Editing a nanobody against a response regulatory domain

The target is a response regulatory domain-containing protein from Chloroflexota.

Target sequence: MVAWNSSGANKMQNILVISKDEEMLNVWTTFFREKNYQVICEKNPNEGLQTSRLLTPALIIIDLDLSQSEYLEFCRQIRSTTNGSILVLASKNNESDISNYYQVGADELITKPVNPMAVLIKAITRLARQEWITPRKEVVQVHV

Starting nanobody, numbered sequentially along its chain: EVQLVESGGGLVQAGGSLRLSCVASGIITDSDIMAWYRQPPGNERDWVATIYEQYTDYADSVKGRFTVSRDNAKNTLYLQMNSLEPEDTATYYCWDIWRDIWGQGTLVTVSS

All structures and binding effects described here are computed, and none has been measured.

The first mutant changes I to Y at position 33, in the nanobody's CDR1, and ranks far worse than the start. I33 rests against the target's F31 and I124, whereas with tyrosine the complex has no reliable predicted arrangement. The ring is probably too large for the space beside these two hydrophobic residues.

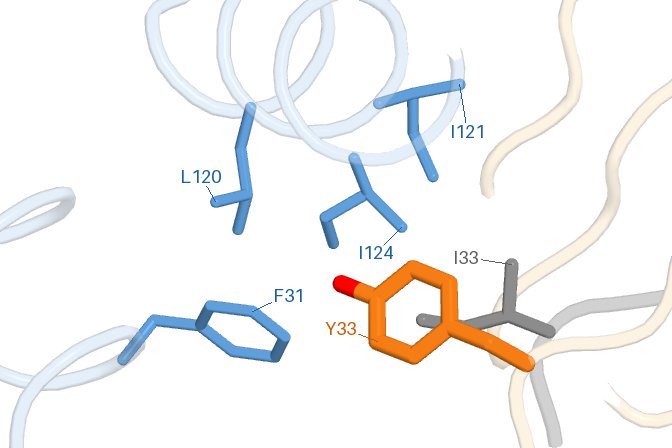
The edit I to Y at position 33 beside target F31, L120, I121 and I124, with the old side chain gray, the new one orange and target residues blue. These views use one predicted model apiece and draw its polar contacts as dashes; the discussion ignores those that don't recur across predictions.

Two CDR2 edits come together next, Y to G at position 52 and Y to I at position 55, and the pair is predicted to be very harmful. Y52 lies against target F31, M117 and I121, and Y55 against target N115, M117 and I121. Without the two rings, the nanobody cannot be placed with confidence. Lost hydrophobic coverage is a likely cause, though neither edit can be singled out.

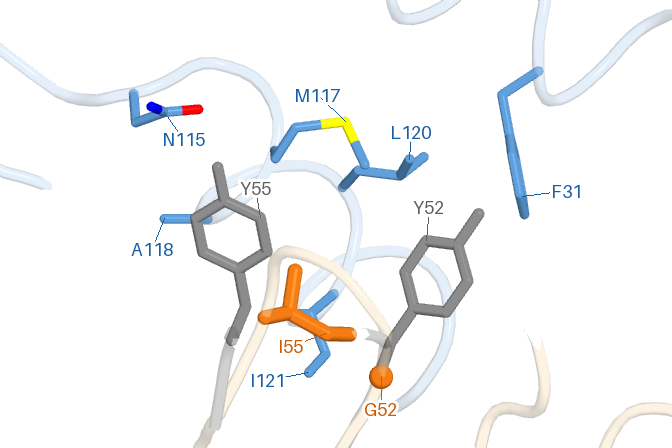
Y to G at position 52 and Y to I at position 55, overlaid on the earlier pose near target F31, M117 and I121.

Changing Y to D at position 52 along with D to G at position 57 also ranks far worse. The first edit trades a ring on target F31, M117 and I121 for a charge, and the second removes a salt bridge to target K122. No dependable pose emerges, and either change could be responsible.

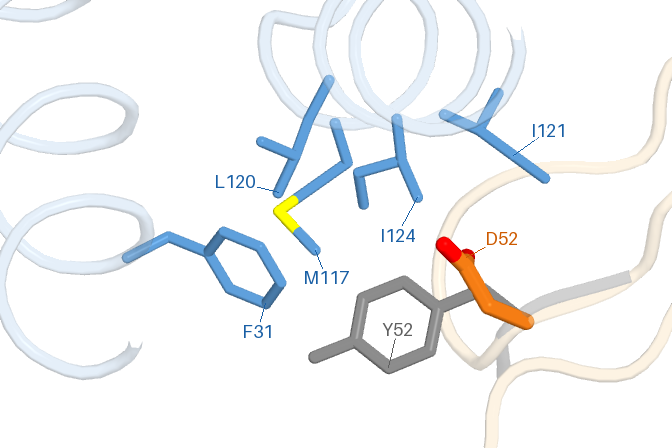
Y to D at position 52, overlaid on the earlier pose beside target F31, M117 and I121.

The next mutant combines I to K at position 33 with Y to N at position 55, and is predicted to do great harm. Its binding arrangement is uncertain. Lysine would bring a charge to target F31 and I124, while asparagine would offer target M117 and I121 much less surface than tyrosine does. Both may contribute.

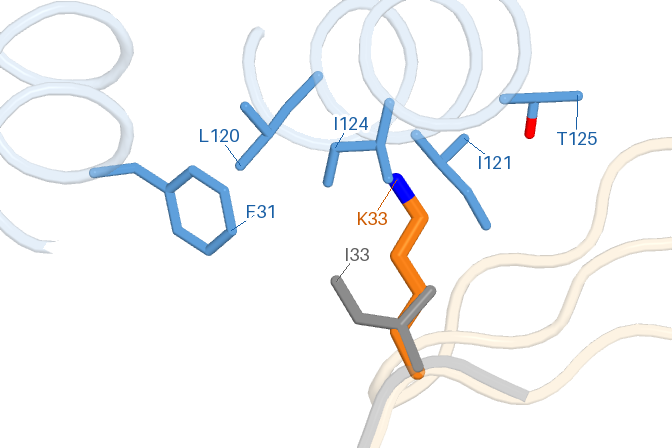
I to K at position 33, overlaid on the earlier pose near target F31 and I124.

With E to D at position 53 in CDR2 and I to Y at position 97 in CDR3, the design ranks far worse. E53 only grazes target M117, while I97 sits against target W4 and I124. The mutant has no trustworthy pose. Added bulk at the more engaged position is a plausible cause, but the pairing leaves this open.

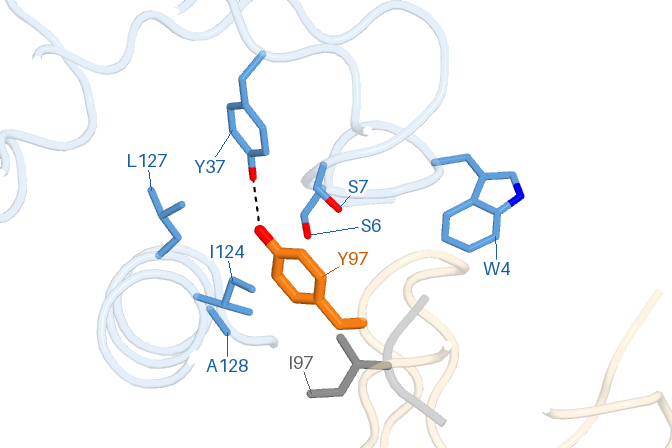
I to Y at position 97 among target W4, I124 and A128.

On its own, D to E at position 57 ranks worse. D57 touches target K122 and forms a salt bridge with it. Glutamate keeps the charge, yet the placement of the nanobody becomes uncertain. The salt bridge may depend on the shorter reach of aspartate.

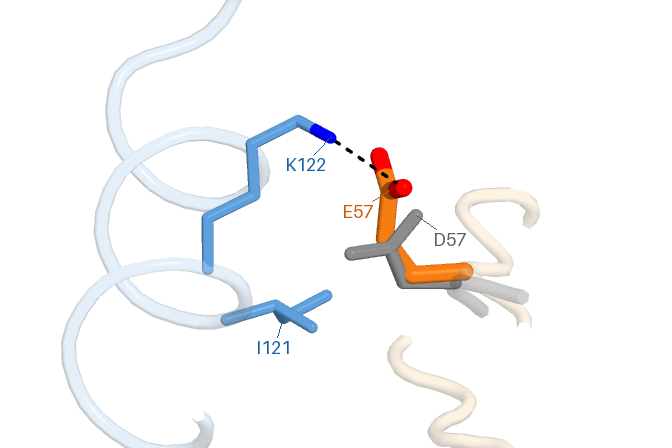
D to E at position 57 beside target I121 and K122.

In CDR3, W to Y at position 98 is predicted to be helpful, and this mutant becomes the best design so far. W98 lies against target W4, F31, K35 and Y37. Tyrosine gives up W4, keeps the other three, reaches target I124 and adds a hydrogen bond to target Y37. The smaller ring seems to fit this partly aromatic patch more comfortably.

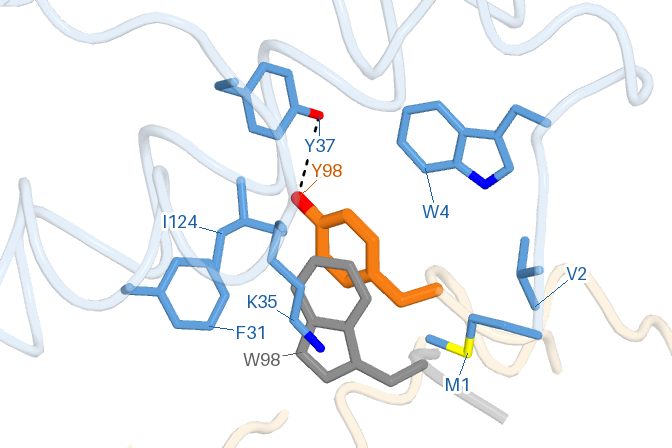
W to Y at position 98 among target W4, F31, K35, Y37 and I124.

Built on that design, the mutant with I to F at position 97 ranks far worse. I97 now rests on target A128, and phenylalanine leaves the complex without a convincing pose. Since the earlier tyrosine mutant also ranks poorly, there may be too little room for a ring here.

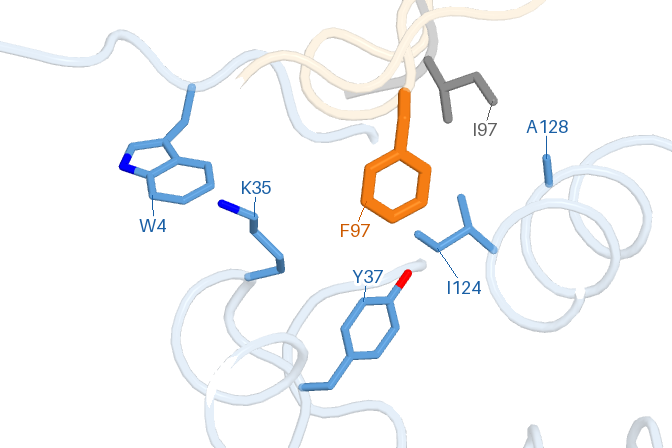
I to F at position 97 near target W4, I124 and A128.

I to D at position 33 is predicted to be very harmful. The isoleucine's contacts with target F31 and I124 give way to an unresolved binding arrangement. Aspartate is small, so the likely problem is the cost of taking its charge out of water and setting it against nonpolar side chains.

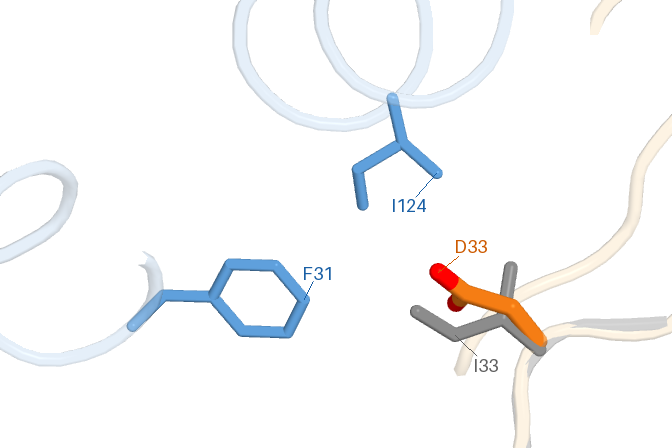
I to D at position 33, overlaid on the earlier pose beside target F31 and I124.

A mutant with E to Q at position 53 and Q to G at position 54, both in CDR2, ranks better, and both edits are carried forward. Q53 brushes target M117 just as E53 does, and position 54 has no consistent contact before or after. The contacts do not explain the gain, and the credit belongs to the pair.

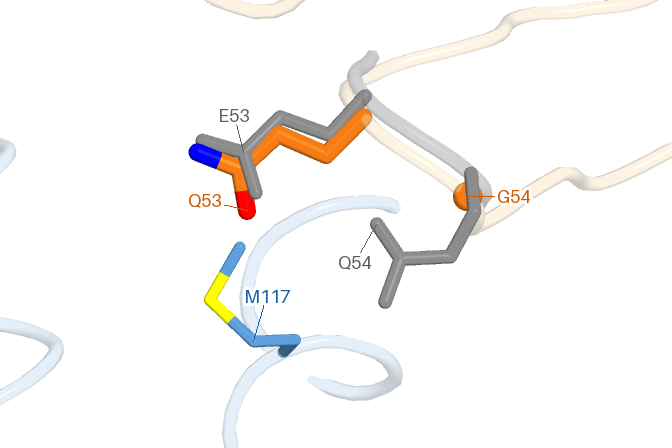
E to Q at position 53 and Q to G at position 54, with target M117.

Y to L at position 52 ranks worse than the best design so far. Y52 at this stage covers target F31, M117 and L120. Leucine keeps the first two and meets target I121 in place of L120, while the hydrogen bond from nanobody Y98 to target Y37 disappears. A broad, flat ring may cover this surface better than a branched chain.

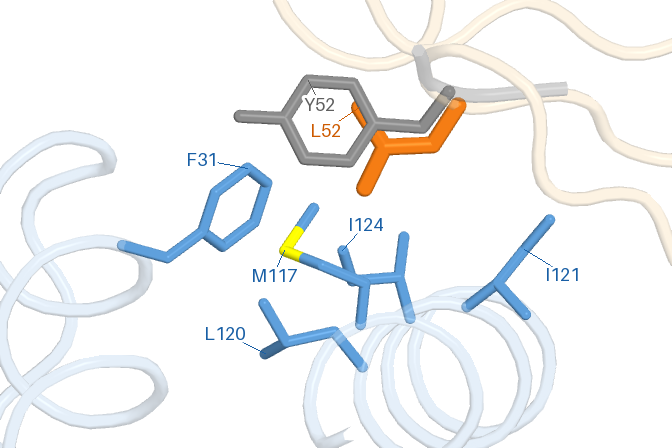
Y to L at position 52 among target F31, M117, L120 and I121.

The edit Y to M at position 98 is predicted to be harmful. Y98 touches target F31, K35 and Y37 and hydrogen bonds to the last of these. Methionine reaches only target K35 and I124, and the nanobody shifts on the target. A flexible chain apparently anchors CDR3 less well than a ring against F31.

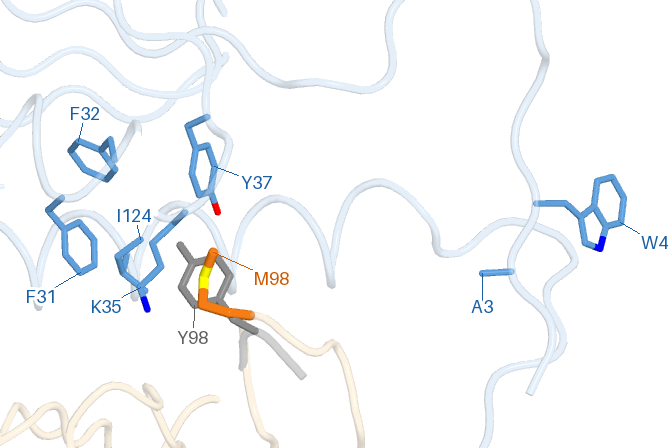
Y to M at position 98 near target F31, K35, Y37 and I124.

I to V at position 33 ranks better and joins the best design so far. Valine keeps the contacts with target F31 and I124 using one carbon fewer, which suggests a tight space suited to a compact hydrophobic residue. The hydrogen bond from nanobody Y98 to target Y37 is lost here too, so a good ranking does not require it.

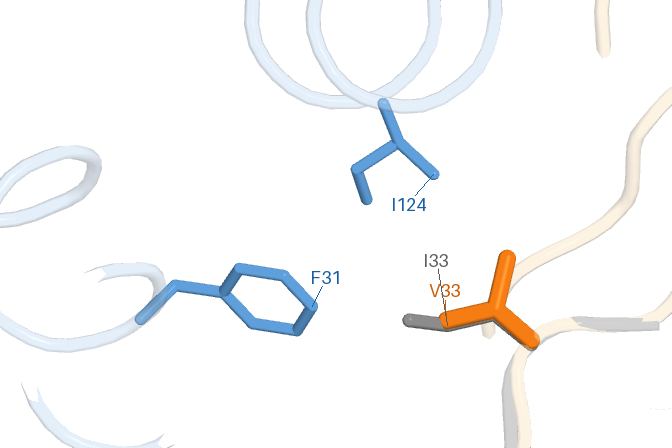
I to V at position 33 beside target F31 and I124.

Pairing Y to F at position 52 with Y to N at position 98 gives a mutant that ranks far worse. F52 retains target F31, M117 and L120 and adds I121. N98 loses the tyrosine's hold on target F31 and I124 and only skims target W4, N5, S6 and K35. Nanobody I97 also leaves target A128. The contacts point toward position 98, although neither edit is tested alone.

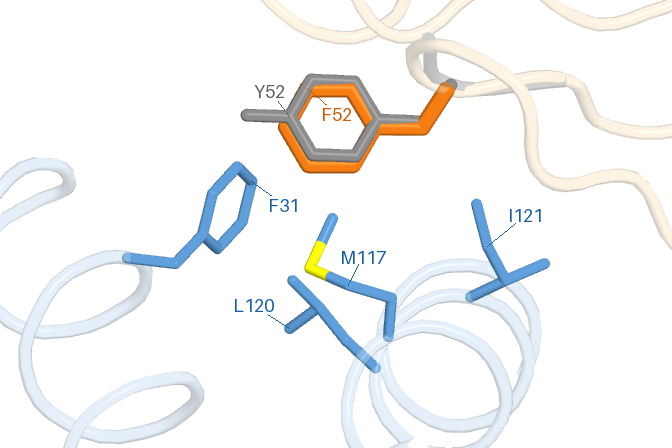
Y to F at position 52 among target F31, M117, L120 and I121.

S to M at position 31 in CDR1, together with I to S at position 97, is predicted to be very harmful. The nanobody's S31 has no lasting contact with the target, while I97 rests on target A128. The mutant cannot be positioned reliably. Serine may be too small and polar to stand in for isoleucine, but an effect of the methionine cannot be excluded.

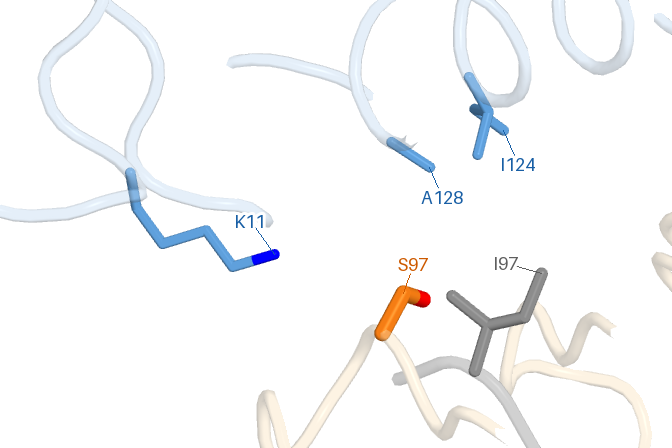
I to S at position 97 near target I124 and A128.

The mutant with Y to E at position 55 and W to M at position 95, in CDR3, ranks far worse. Y55 lies against target N115 and M117 and hydrogen bonds to N115. Glutamate keeps that bond and the M117 contact but no longer packs against N115. M95 loses the tryptophan's contact with target A128 and finds no steady replacement. The loss of either ring could matter.

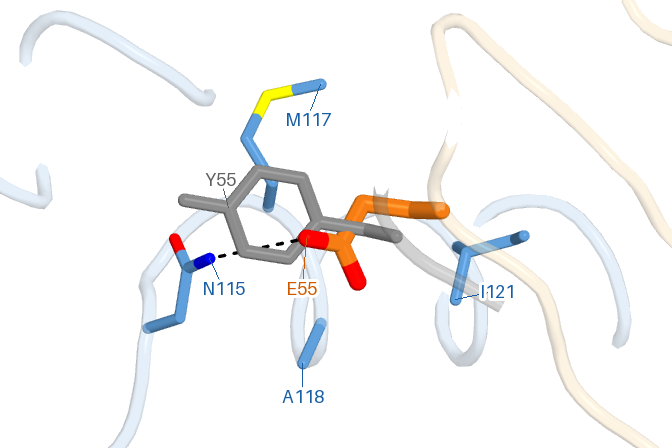
Y to E at position 55 beside target N115 and M117.

Y to F at position 55 is predicted to be harmless, ranking about the same, and the best design so far keeps its tyrosine. Phenylalanine drops the hydrogen bond to target N115, still lies against N115 and M117, and adds target I121. The ring appears to matter more than its hydroxyl.

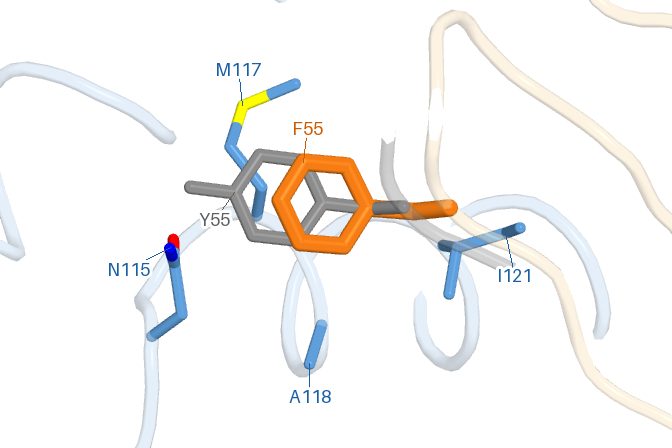
Y to F at position 55 among target N115, M117 and I121.

Y to R at position 98 ranks far worse. Tyrosine touches target F31, K35 and I124, whereas arginine keeps only K35 and brings its own positive charge close to that lysine. Repulsion probably compounds the loss of hydrophobic contact.

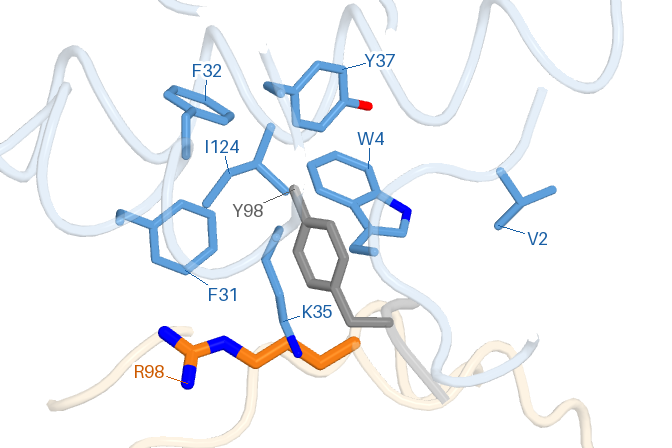
Y to R at position 98 near target F31, K35 and I124.

The best design overall carries I to V at position 33, E to Q at position 53, Q to G at position 54 and W to Y at position 98. It ranks far better than the start, and its interface is predicted with confidence.

Final nanobody: EVQLVESGGGLVQAGGSLRLSCVASGIITDSDVMAWYRQPPGNERDWVATIYQGYTDYADSVKGRFTVSRDNAKNTLYLQMNSLEPEDTATYYCWDIYRDIWGQGTLVTVSS

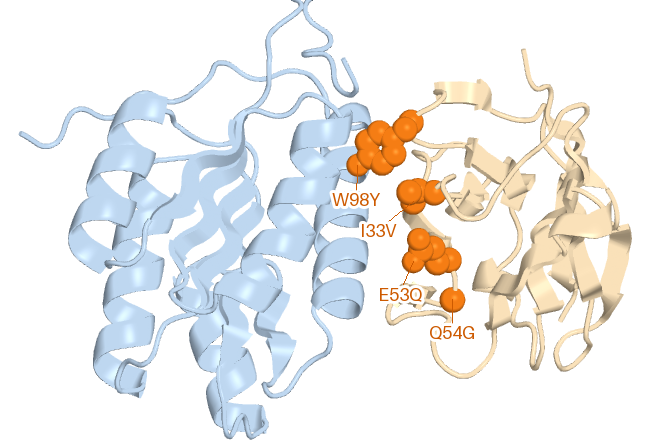
The whole final complex, with the target pale blue, the nanobody pale orange and the side chains that differ from the start as orange spheres.

The predictions favor a binder that covers the target's helical hydrophobic surface around F31, M117, L120, I121, I124 and A128 with closely sized side chains. On the nanobody, that means a compact hydrophobic residue at position 33, with valine the best tried, and tyrosine at position 98 against target F31, K35 and I124. Rings are favored near target M117: tyrosine at position 52, and tyrosine or phenylalanine at position 55. Isoleucine remains the choice at position 97, as does aspartate at position 57 opposite target K122. Q53 and G54 are favored as a pair, for reasons the contacts leave unclear.

Nanobody W95 also meets target A128, though it is never edited alone. Framework W47, on target T125 and R129, and CDR2 T50, which touches target I121 and hydrogen bonds to T125, complete the interface but are untested. The predictions argue against rings at positions 33 and 97, charge at position 33, a longer acid at position 57, and nonaromatic replacements at positions 52 and 98, especially a positive charge beside target K35.